# An antibody Fv against a Streptomyces RidA family protein

Our target is a RidA family protein from an unclassified Streptomyces: MERSTVNPWPWSVELGYSQGQLVRGQDRTLYCSGQGAMGEDGKPRHADDMGAQLALAVDNLEAVLEEAGMTLAHLVRLTVYTTDVDRLFEHYGVLAARLGAARVAPATTMLGVTRLALPELMVELEGTAVA

Our starting antibody Fv: VH: EVQLQESGPSLVKPSQTLSLTCSVTGDSLIIDFLSWIRKFPGNKLEYMGYIFYSGRTNYHPSLKSRISITRDTSKNQYYLQLNSVTTEDTATYYCARGYLEYWGQGTSVTVSS VL: DIVLTQSPATLSVTPGDSVSLSCRASQSVHYVLHWYQQKSHESPRLLIKYVSQSLSGIPSRFSGSGSGTDFTLSINSVETEDFGMYFCQQGFSTPRTFGGGTKLEIK

In silico complex, binder last:
């Protein structure tokens, strides 16, 4: 499997994402459901705490990847949904730290939404991984 | 390259308002925040607060009643106001951008009668 | 507020020594921890971001590590230009906070 980043412009690299990810000859593709700050009991955690919610959402995404025999390094696509874009960017370091440690820069979209499915949730991560 | 420069008075009397300007030149990041940090005598640093590119602000709770961070995007300038200063506000004041990778040179402010 | 406790307050070394500077957080900062150097009459300079991530233009003798609430800045073979103040800073929680600093000085 070969993958390469596609960056006609350099500015996204400092934000920890690629303008595109080109993949050739992958063996497996994992489409992850959106991951929010959910406990193992299926209950939302960290109400009104964007940083803690983002941290748990990344942990949950990583748990799904690990169950499929993958890591954050296998992410090629990431979509970030939030109810408060400004607060998410203020806590973006939580996500940037985890992606930087994995040395991965997925093709990323970030969107503000009116609400997530559960009203306590403020951020949701949707990943696609390849190996 | 991004450059930051603090300007304002070096001496302020107790109970007055400290007003500082941070002038930014060079390329601006699309998503960023401008922070104010001060260094007290004795080398203690305090993160006073920041203004985000959207205009949203965040202030240190101990300063929240006295601090205001604002900006003028047409001049690419950012402003710190600190009301009701005391001698304990004597410090070197810095503006810094983003991941605190770009710092101004700092401006020394003494609060004394 | 997340309190960052740096130790030792002062570290006296001979050029060529290898040293470790400690930063301990009062609670988890979820890897949003950074290290700065400030030499006399200069502004702070970012050395290491996100615990261990290197930056362009920073000598490779600087490295960071840590887990949980305990973080370390390591300097392999200290050079004379490395003397000065070192600060850790957390960006996870508001207010963002700095450690009290470690002064690295020549023995």
């Amino acid at each position: 499997m070969e993958r390469s980043t596609v960056n006609p412009w350099p500015w996204s690299v400092e934000l920890g994402y690629s303008q595109g990810q080109l993949v050739r000859g992958q063996d497996r593709t994992l489409y992850c459901s959106g991951q929010g700050a959910m406990g193992e009991d299926g209950k939302p955690r960290h109400a009104d705490d964007m940083g803690a919610q983002l941290a748990l959402a990344v942990d949950n995404l990583e748990a799904v990847l690990e169950e499929a025999g993958m890591t954050l390094a296998h992410l090629v696509r990431l979509t970030v949904y939030t109810t408060d874009v400004d607060r998410l960017f203020e806590h973006y370091g939580v996500l940037a730290a985890r992606l930087g440690a994995a040395r991965v820069a997925p093709a990323t979209t970030m969107l503000g939404v009116t609400r997530l499915a559960l009203p306590e949730l403020m951020v949701e991560l949707e990943g696609t991984a390849v190996a | 390259e991004v450059q930051l420069q603090e300007s304002g008075p070096s001496l302020v009397k107790p109970s007055q308002t400290l007003s500082l300007t941070c002038s930014v030149t060079g390329d601006s990041l699309i998503i960023d925040f401008l922070s104010w940090i001060r260094k007290f005598p004795g080398n203690k640093l305090e993160y006073m607060g920041y203004i985000f590119y959207s205009g949203r602000t965040n202030y240190h709770p101990s300063l929240k009643s006295r601090i205001s961070i604002t900006r003028d995007t047409s001049k690419n300038q950012y402003y710190l106001q600190l009301n009701s200063v005391t001698t304990e506000d004597t410090a070197t004041y810095y503006c810094a951008r983003g991941y605190l990778e770009y710092w101004g040179q700092g401006t020394s402010v003494t609060v004394s009668s | 507020d997340i309190v960052l406790t740096q130790s030792p307050a002062t570290l006296s070394v001979t050029p060529g020594d290898s040293v470790s500077l400690s930063c301990r957080a009062s609670q988890s900062v979820h890897y949003v921890l950074h290290w700065y150097q400030q030499k006399s009459h200069e502004s702070p300079r970012l050395l290491i971001k996100y615990v261990s991530q290197s930056l362009s233009g920073i000598p490779s003798r600087f490295s960071g590590s840590g887990s949980g609430t305990d973080f370390t800045l390591s300097i392999n073979s200290v050079e004379t230009e490395d003397f000065g103040m070192y600060f850790c800073q957390q960006g996870f929680s508001t207010p963002r906070t700095f450690g009290g600093g470690t002064k690295l000085e020549i023995k």

At the outset, VH sits by the target's Asp86, Phe89 and Glu90, while VL covers the helical stretch from Gly93 to Gly100 and reaches Gly51 and Ala55. Binder residues always carry VH or VL and are numbered sequentially along each chain; all other residues are the target's. Every structure here comes from a model, and every effect on binding is predicted from those structures rather than measured.

## The VH loops and the VL helix contacts

We begin with VH L29R, Y50G and Y99I. One would expect this variant to bind about as tightly as the current lead, our starting design. VH position 29 gives up a faint touch on Glu14, and VH 99 makes no lasting contact either way. Removing the VH Tyr50 ring ends its packing on Glu90, and VL Arg96 loses its hydrogen bond there. However, VH Asn58 and VL Thr94 now bond to Glu90, perhaps compensating. The lead stays.

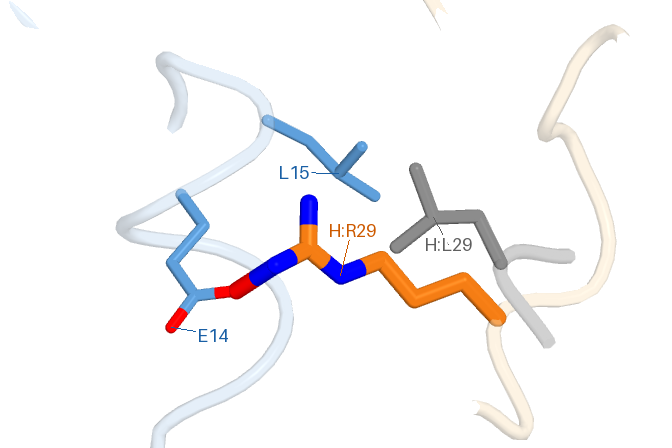
VH L29R near the target's Glu14 and Leu15, with the old side chain gray, the new one orange and target residues blue. In every panel, a dashed line is a polar contact in that particular model; the text follows the consensus of the predictions, so the two can differ.

Step two modifies the binder through VL Y50F, Q53R and F92M, and predicted affinity falls sharply. In the lead, VL Tyr50 lies over Gly93, Ala96 and Ala97, VL Gln53 hydrogen-bonds to the Ala97 backbone, and VL Phe92 covers Gly51 and Val94. The variant has no reliable modelled pose, so we cannot say which contact matters, and we keep the lead.

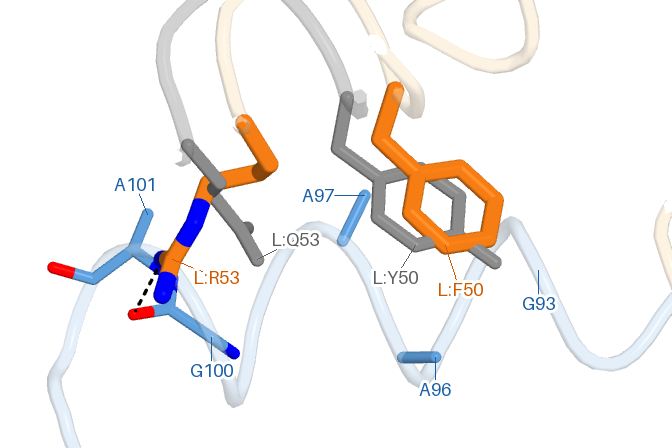
VL Y50F and Q53R beside the target's Gly93, Ala96, Ala97 and Gly100.

Next, VH S54Y and R56K with VL F92Y improve predicted binding. VH Tyr54 keeps serine's hydrogen bond to Asp86 and adds packing on Asp86 and Phe89. VH Lys56 gives up arginine's salt bridge to Asp84, but also escapes the like charge of Arg87. VL Tyr92 holds on to Gly51 and Val94 while adding packing and a backbone hydrogen bond with His91. Any of these could help, and all three go into the new lead.

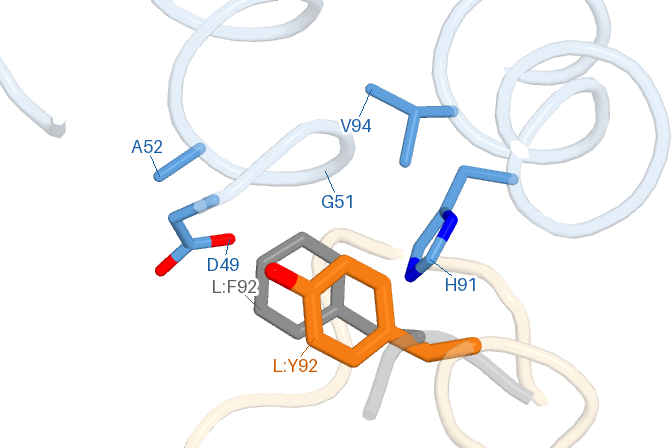
VL F92Y among the target's Gly51, Ala52, His91 and Val94.

## Around Trp11, Val94 and Glu90

The variant with VH S28P, I31F and E101Y is predicted to bind more strongly than the current lead. Where VH Ile31 rests on Leu15, the broader phenylalanine also reaches Trp11, plausibly burying more hydrophobic surface. VH positions 28 and 101 make no lasting contact, although neighboring VH Tyr102 gains a hydrogen bond to Glu14, perhaps helped by the removal of a nearby negative charge. We carry all three forward.

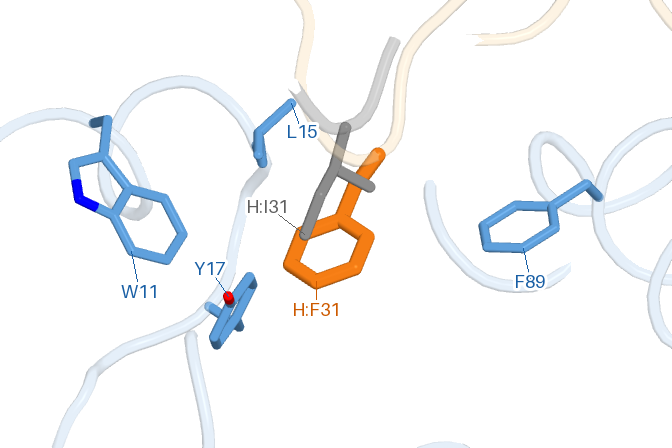
VH I31F with the target's Trp11, Leu15, Tyr17 and Phe89.

Step five brings VL V32T, Q53N and Y92L, and per the model, binding moves far downward. Threonine puts a hydroxyl where VL Val32 meets Gly93 and Val94, asparagine shortens the reach toward the Ala97 backbone, and leucine removes the ring beside His91. These are only possible causes, since no dependable pose emerges. The lead is unchanged.

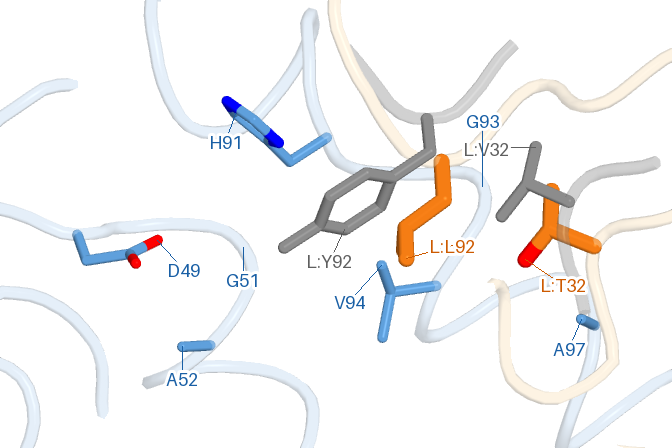
VL Y92L and V32T near the target's Gly51, His91, Gly93 and Val94.

What VH F31G, K56L and N58R do to predicted binding is weaken it. VH Gly31 loses Trp11 and only grazes Leu15. VH Leu56 still touches Asp86 but cannot form the salt bridge that lysine makes in the current lead. VH Arg58 gains a salt bridge to Glu90, apparently too little to offset those losses, so we discard the set.

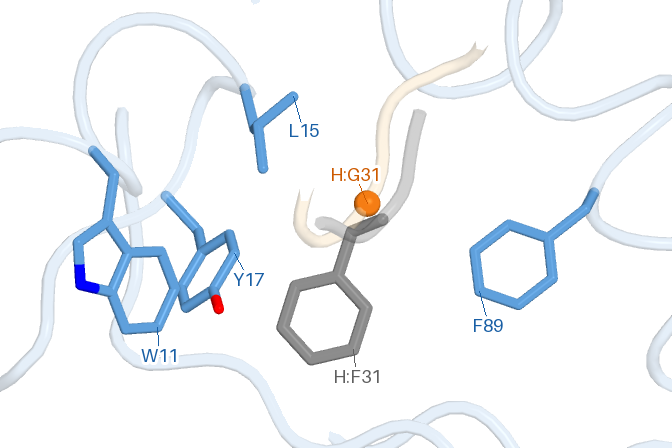
VH F31G with the target's Trp11, Leu15, Tyr17 and Phe89.

With VH F52H and Y102K plus VL V32L, one would expect much weaker binding than the current lead's. VH His52 still meets Phe89, and VL Leu32 still meets Gly93 and Val94. But VH Lys102 loses tyrosine's hydrogen bond to Glu14, VH Asp27 ends up near that same acid, and VL Thr94 loses a hydrogen bond to Glu90. Poorer pairing with both glutamates may explain the drop. We keep the lead.

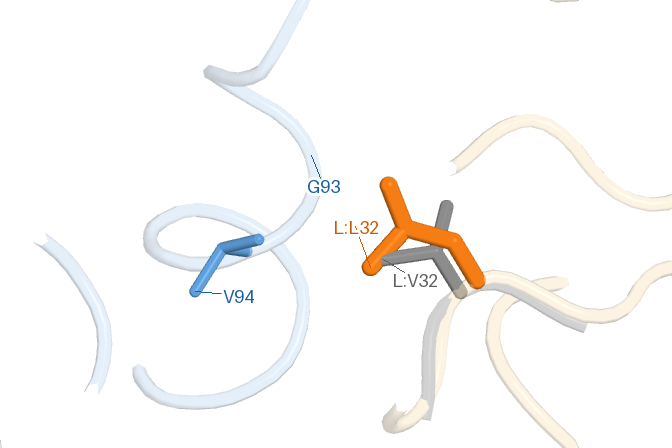
VL V32L against the target's Gly93 and Val94.

## The Gly93 to Gly100 surface and the VH contacts

Step eight introduces VH I30L with VL Y50W and Q53Y, and computed affinity falls steeply. In the lead, VH Ile30 rests on Trp11, while VL Tyr50 and Gln53 fit against glycines and alanines. Larger rings might crowd such a close approach to the helix, but the model offers no trustworthy pose to check. Nothing is retained.

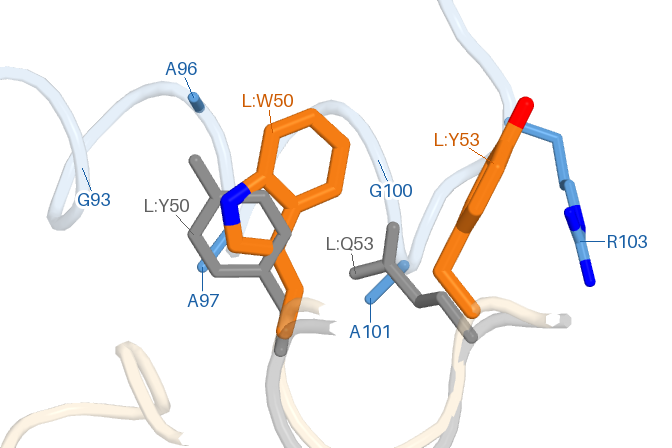
VL Y50W and Q53Y along the target's Gly93, Ala96, Ala97 and Gly100.

VH I30W with VL Y50I and Y92Q greatly weakens predicted binding. This set adds bulk beside Trp11 and removes the VL rings covering Gly93 and Gly51. Flat rings may suit surfaces with so little side chain, though the pose is again too uncertain to tell. The lead stands.

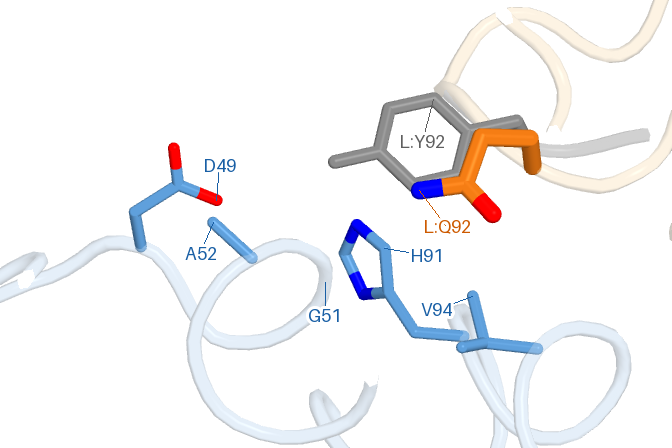
VL Y92Q among the target's Gly51, Ala52, His91 and Val94.

The variant carrying VH N58H, Y99I and Y101K is expected to show stronger binding than the current lead. VH His58 packs against Glu90, which asparagine only brushes, and VH Lys101 forms a salt bridge with Glu14, where tyrosine has no lasting contact. VH Ile99 stays out of contact. VH Asp32 also settles on Leu15, and VH Phe52 on Glu90. Closer engagement of both glutamates is a plausible explanation, and this becomes our lead.

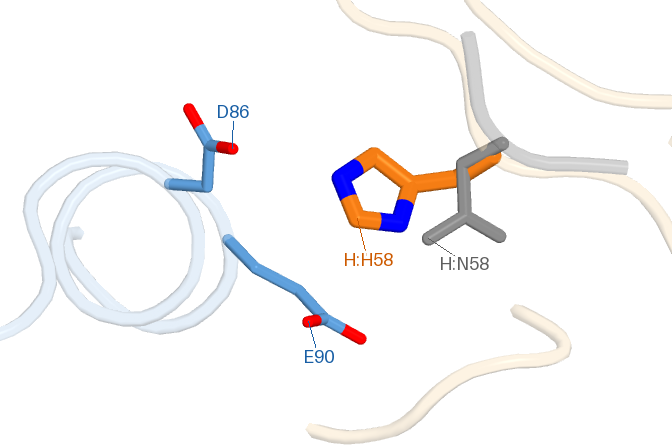
VH N58H near the target's Asp86 and Glu90.

## Around His91, Phe89 and Asp86

After VH Y54W and Y102V with VL Y92N, the model moves binding downward. VH Trp54 keeps the Asp86 hydrogen bond and the Phe89 contact, but VH Val102 cannot bond to Glu14. VL Asn92 makes a backbone hydrogen bond with His91 while losing tyrosine's packing on Gly51, His91 and Val94 and its bond to the Ala52 backbone. VH contacts with Trp11, Leu15 and Glu90 also thin out, so the cost may be widely shared. We keep the lead.

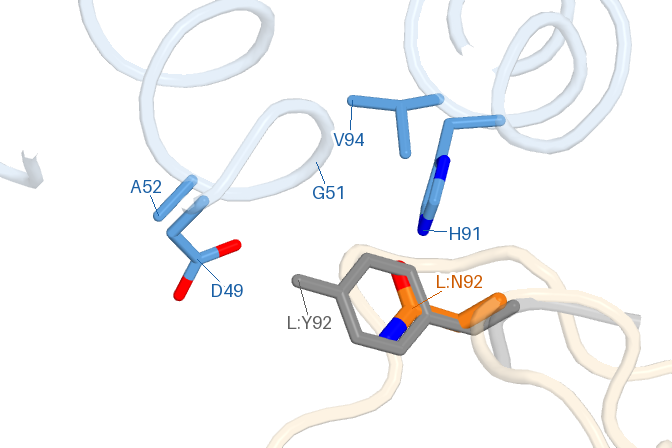
VL Y92N among the target's Gly51, Ala52, His91 and Val94.

What VH Y53N and K56S with VL Y92W do to predicted binding is weaken it severely. They remove a ring from Phe89, the positive charge from beside Asp86, and the tyrosine hydroxyl near Ala52. Without a credible pose we cannot apportion the loss, and none is kept.

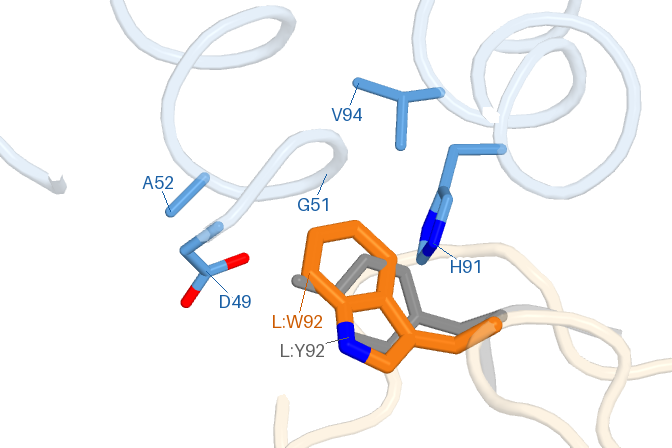
VL Y92W among the target's Gly51, Ala52, His91 and Val94.

Now take VH F52M with VL Y31F and Q53F. One would expect far weaker binding than the current lead's. VH Met52 retains Phe89 but loses Glu90, and VL position 31 just skims Ala97 either way. VL Phe53 lies on Gly100 and Ala101 but cannot make glutamine's hydrogen bond to the Ala97 backbone, which suggests that packing may be a poor substitute here. The lead holds.

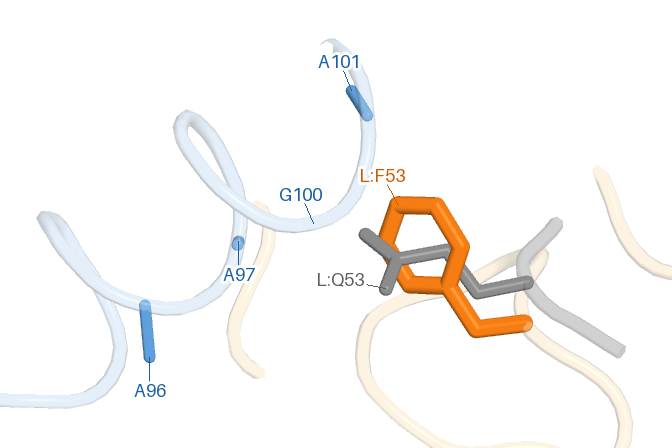
VL Q53F beside the target's Ala96, Ala97, Gly100 and Ala101.

Through VH K56R with VL Y31K and R96Y, predicted affinity falls. VH Arg56 preserves the Asp86 salt bridge, VL Lys31 still skims Ala97, and VL Tyr96 preserves the hydrogen bond to the Glu90 backbone. VH His58 loses Glu90, but VH Phe31 gains Tyr17 and Phe89. The contacts do not clearly explain this result, and the lead stays.

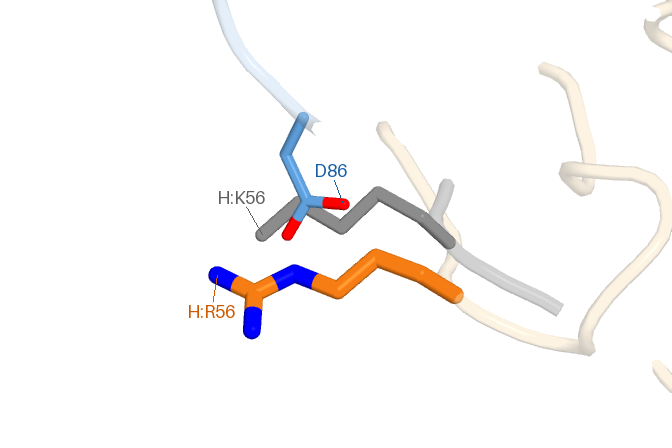
VH K56R beside the target's Asp86.

## The whole interface

The best design comes from step ten, with a confidently modelled interface and far stronger predicted binding than the start. It carries VH S28P, I31F, S54Y, R56K, N58H, Y99I and E101K, plus VL F92Y.

Its sequence: VH: EVQLQESGPSLVKPSQTLSLTCSVTGDPLIFDFLSWIRKFPGNKLEYMGYIFYYGKTHYHPSLKSRISITRDTSKNQYYLQLNSVTTEDTATYYCARGILKYWGQGTSVTVSS VL: DIVLTQSPATLSVTPGDSVSLSCRASQSVHYVLHWYQQKSHESPRLLIKYVSQSLSGIPSRFSGSGSGTDFTLSINSVETEDFGMYFCQQGYSTPRTFGGGTKLEIK

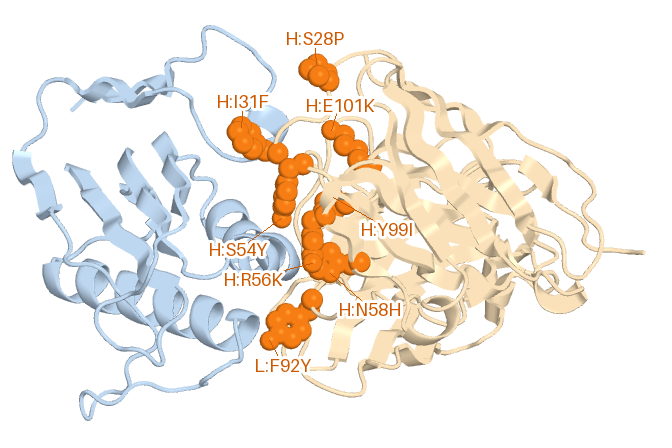
The final complex, with the target pale blue, the binder pale orange and side chains that differ from the start as orange spheres.

So what does this target want? Replacements always come in groups, so our lessons about single positions are inferences. The predictions favor hydrophobic side chains at VH 30 and 31 against Trp11 and Leu15, and aromatic rings at VH 52 to 54 around Phe89. They favor partners for the exposed acids: VH Lys101 and Tyr102 for Glu14, VH Tyr54 and Lys56 for Asp86, and VH His58 with VL Thr94 and Arg96 for Glu90 and its backbone.

Along the helix from Gly93 to Gly100, they favor compact VL Val32, flat VL Tyr50 and hydrogen-bonding VL Gln53, with VL Tyr92 spanning Gly51, His91 and Val94. They argue against stripping rings from these contacts or placing negative charge near Glu14. Above all, they caution against disturbing VL Tyr50 or Gln53, since every variant that alters either is predicted to bind far more weakly.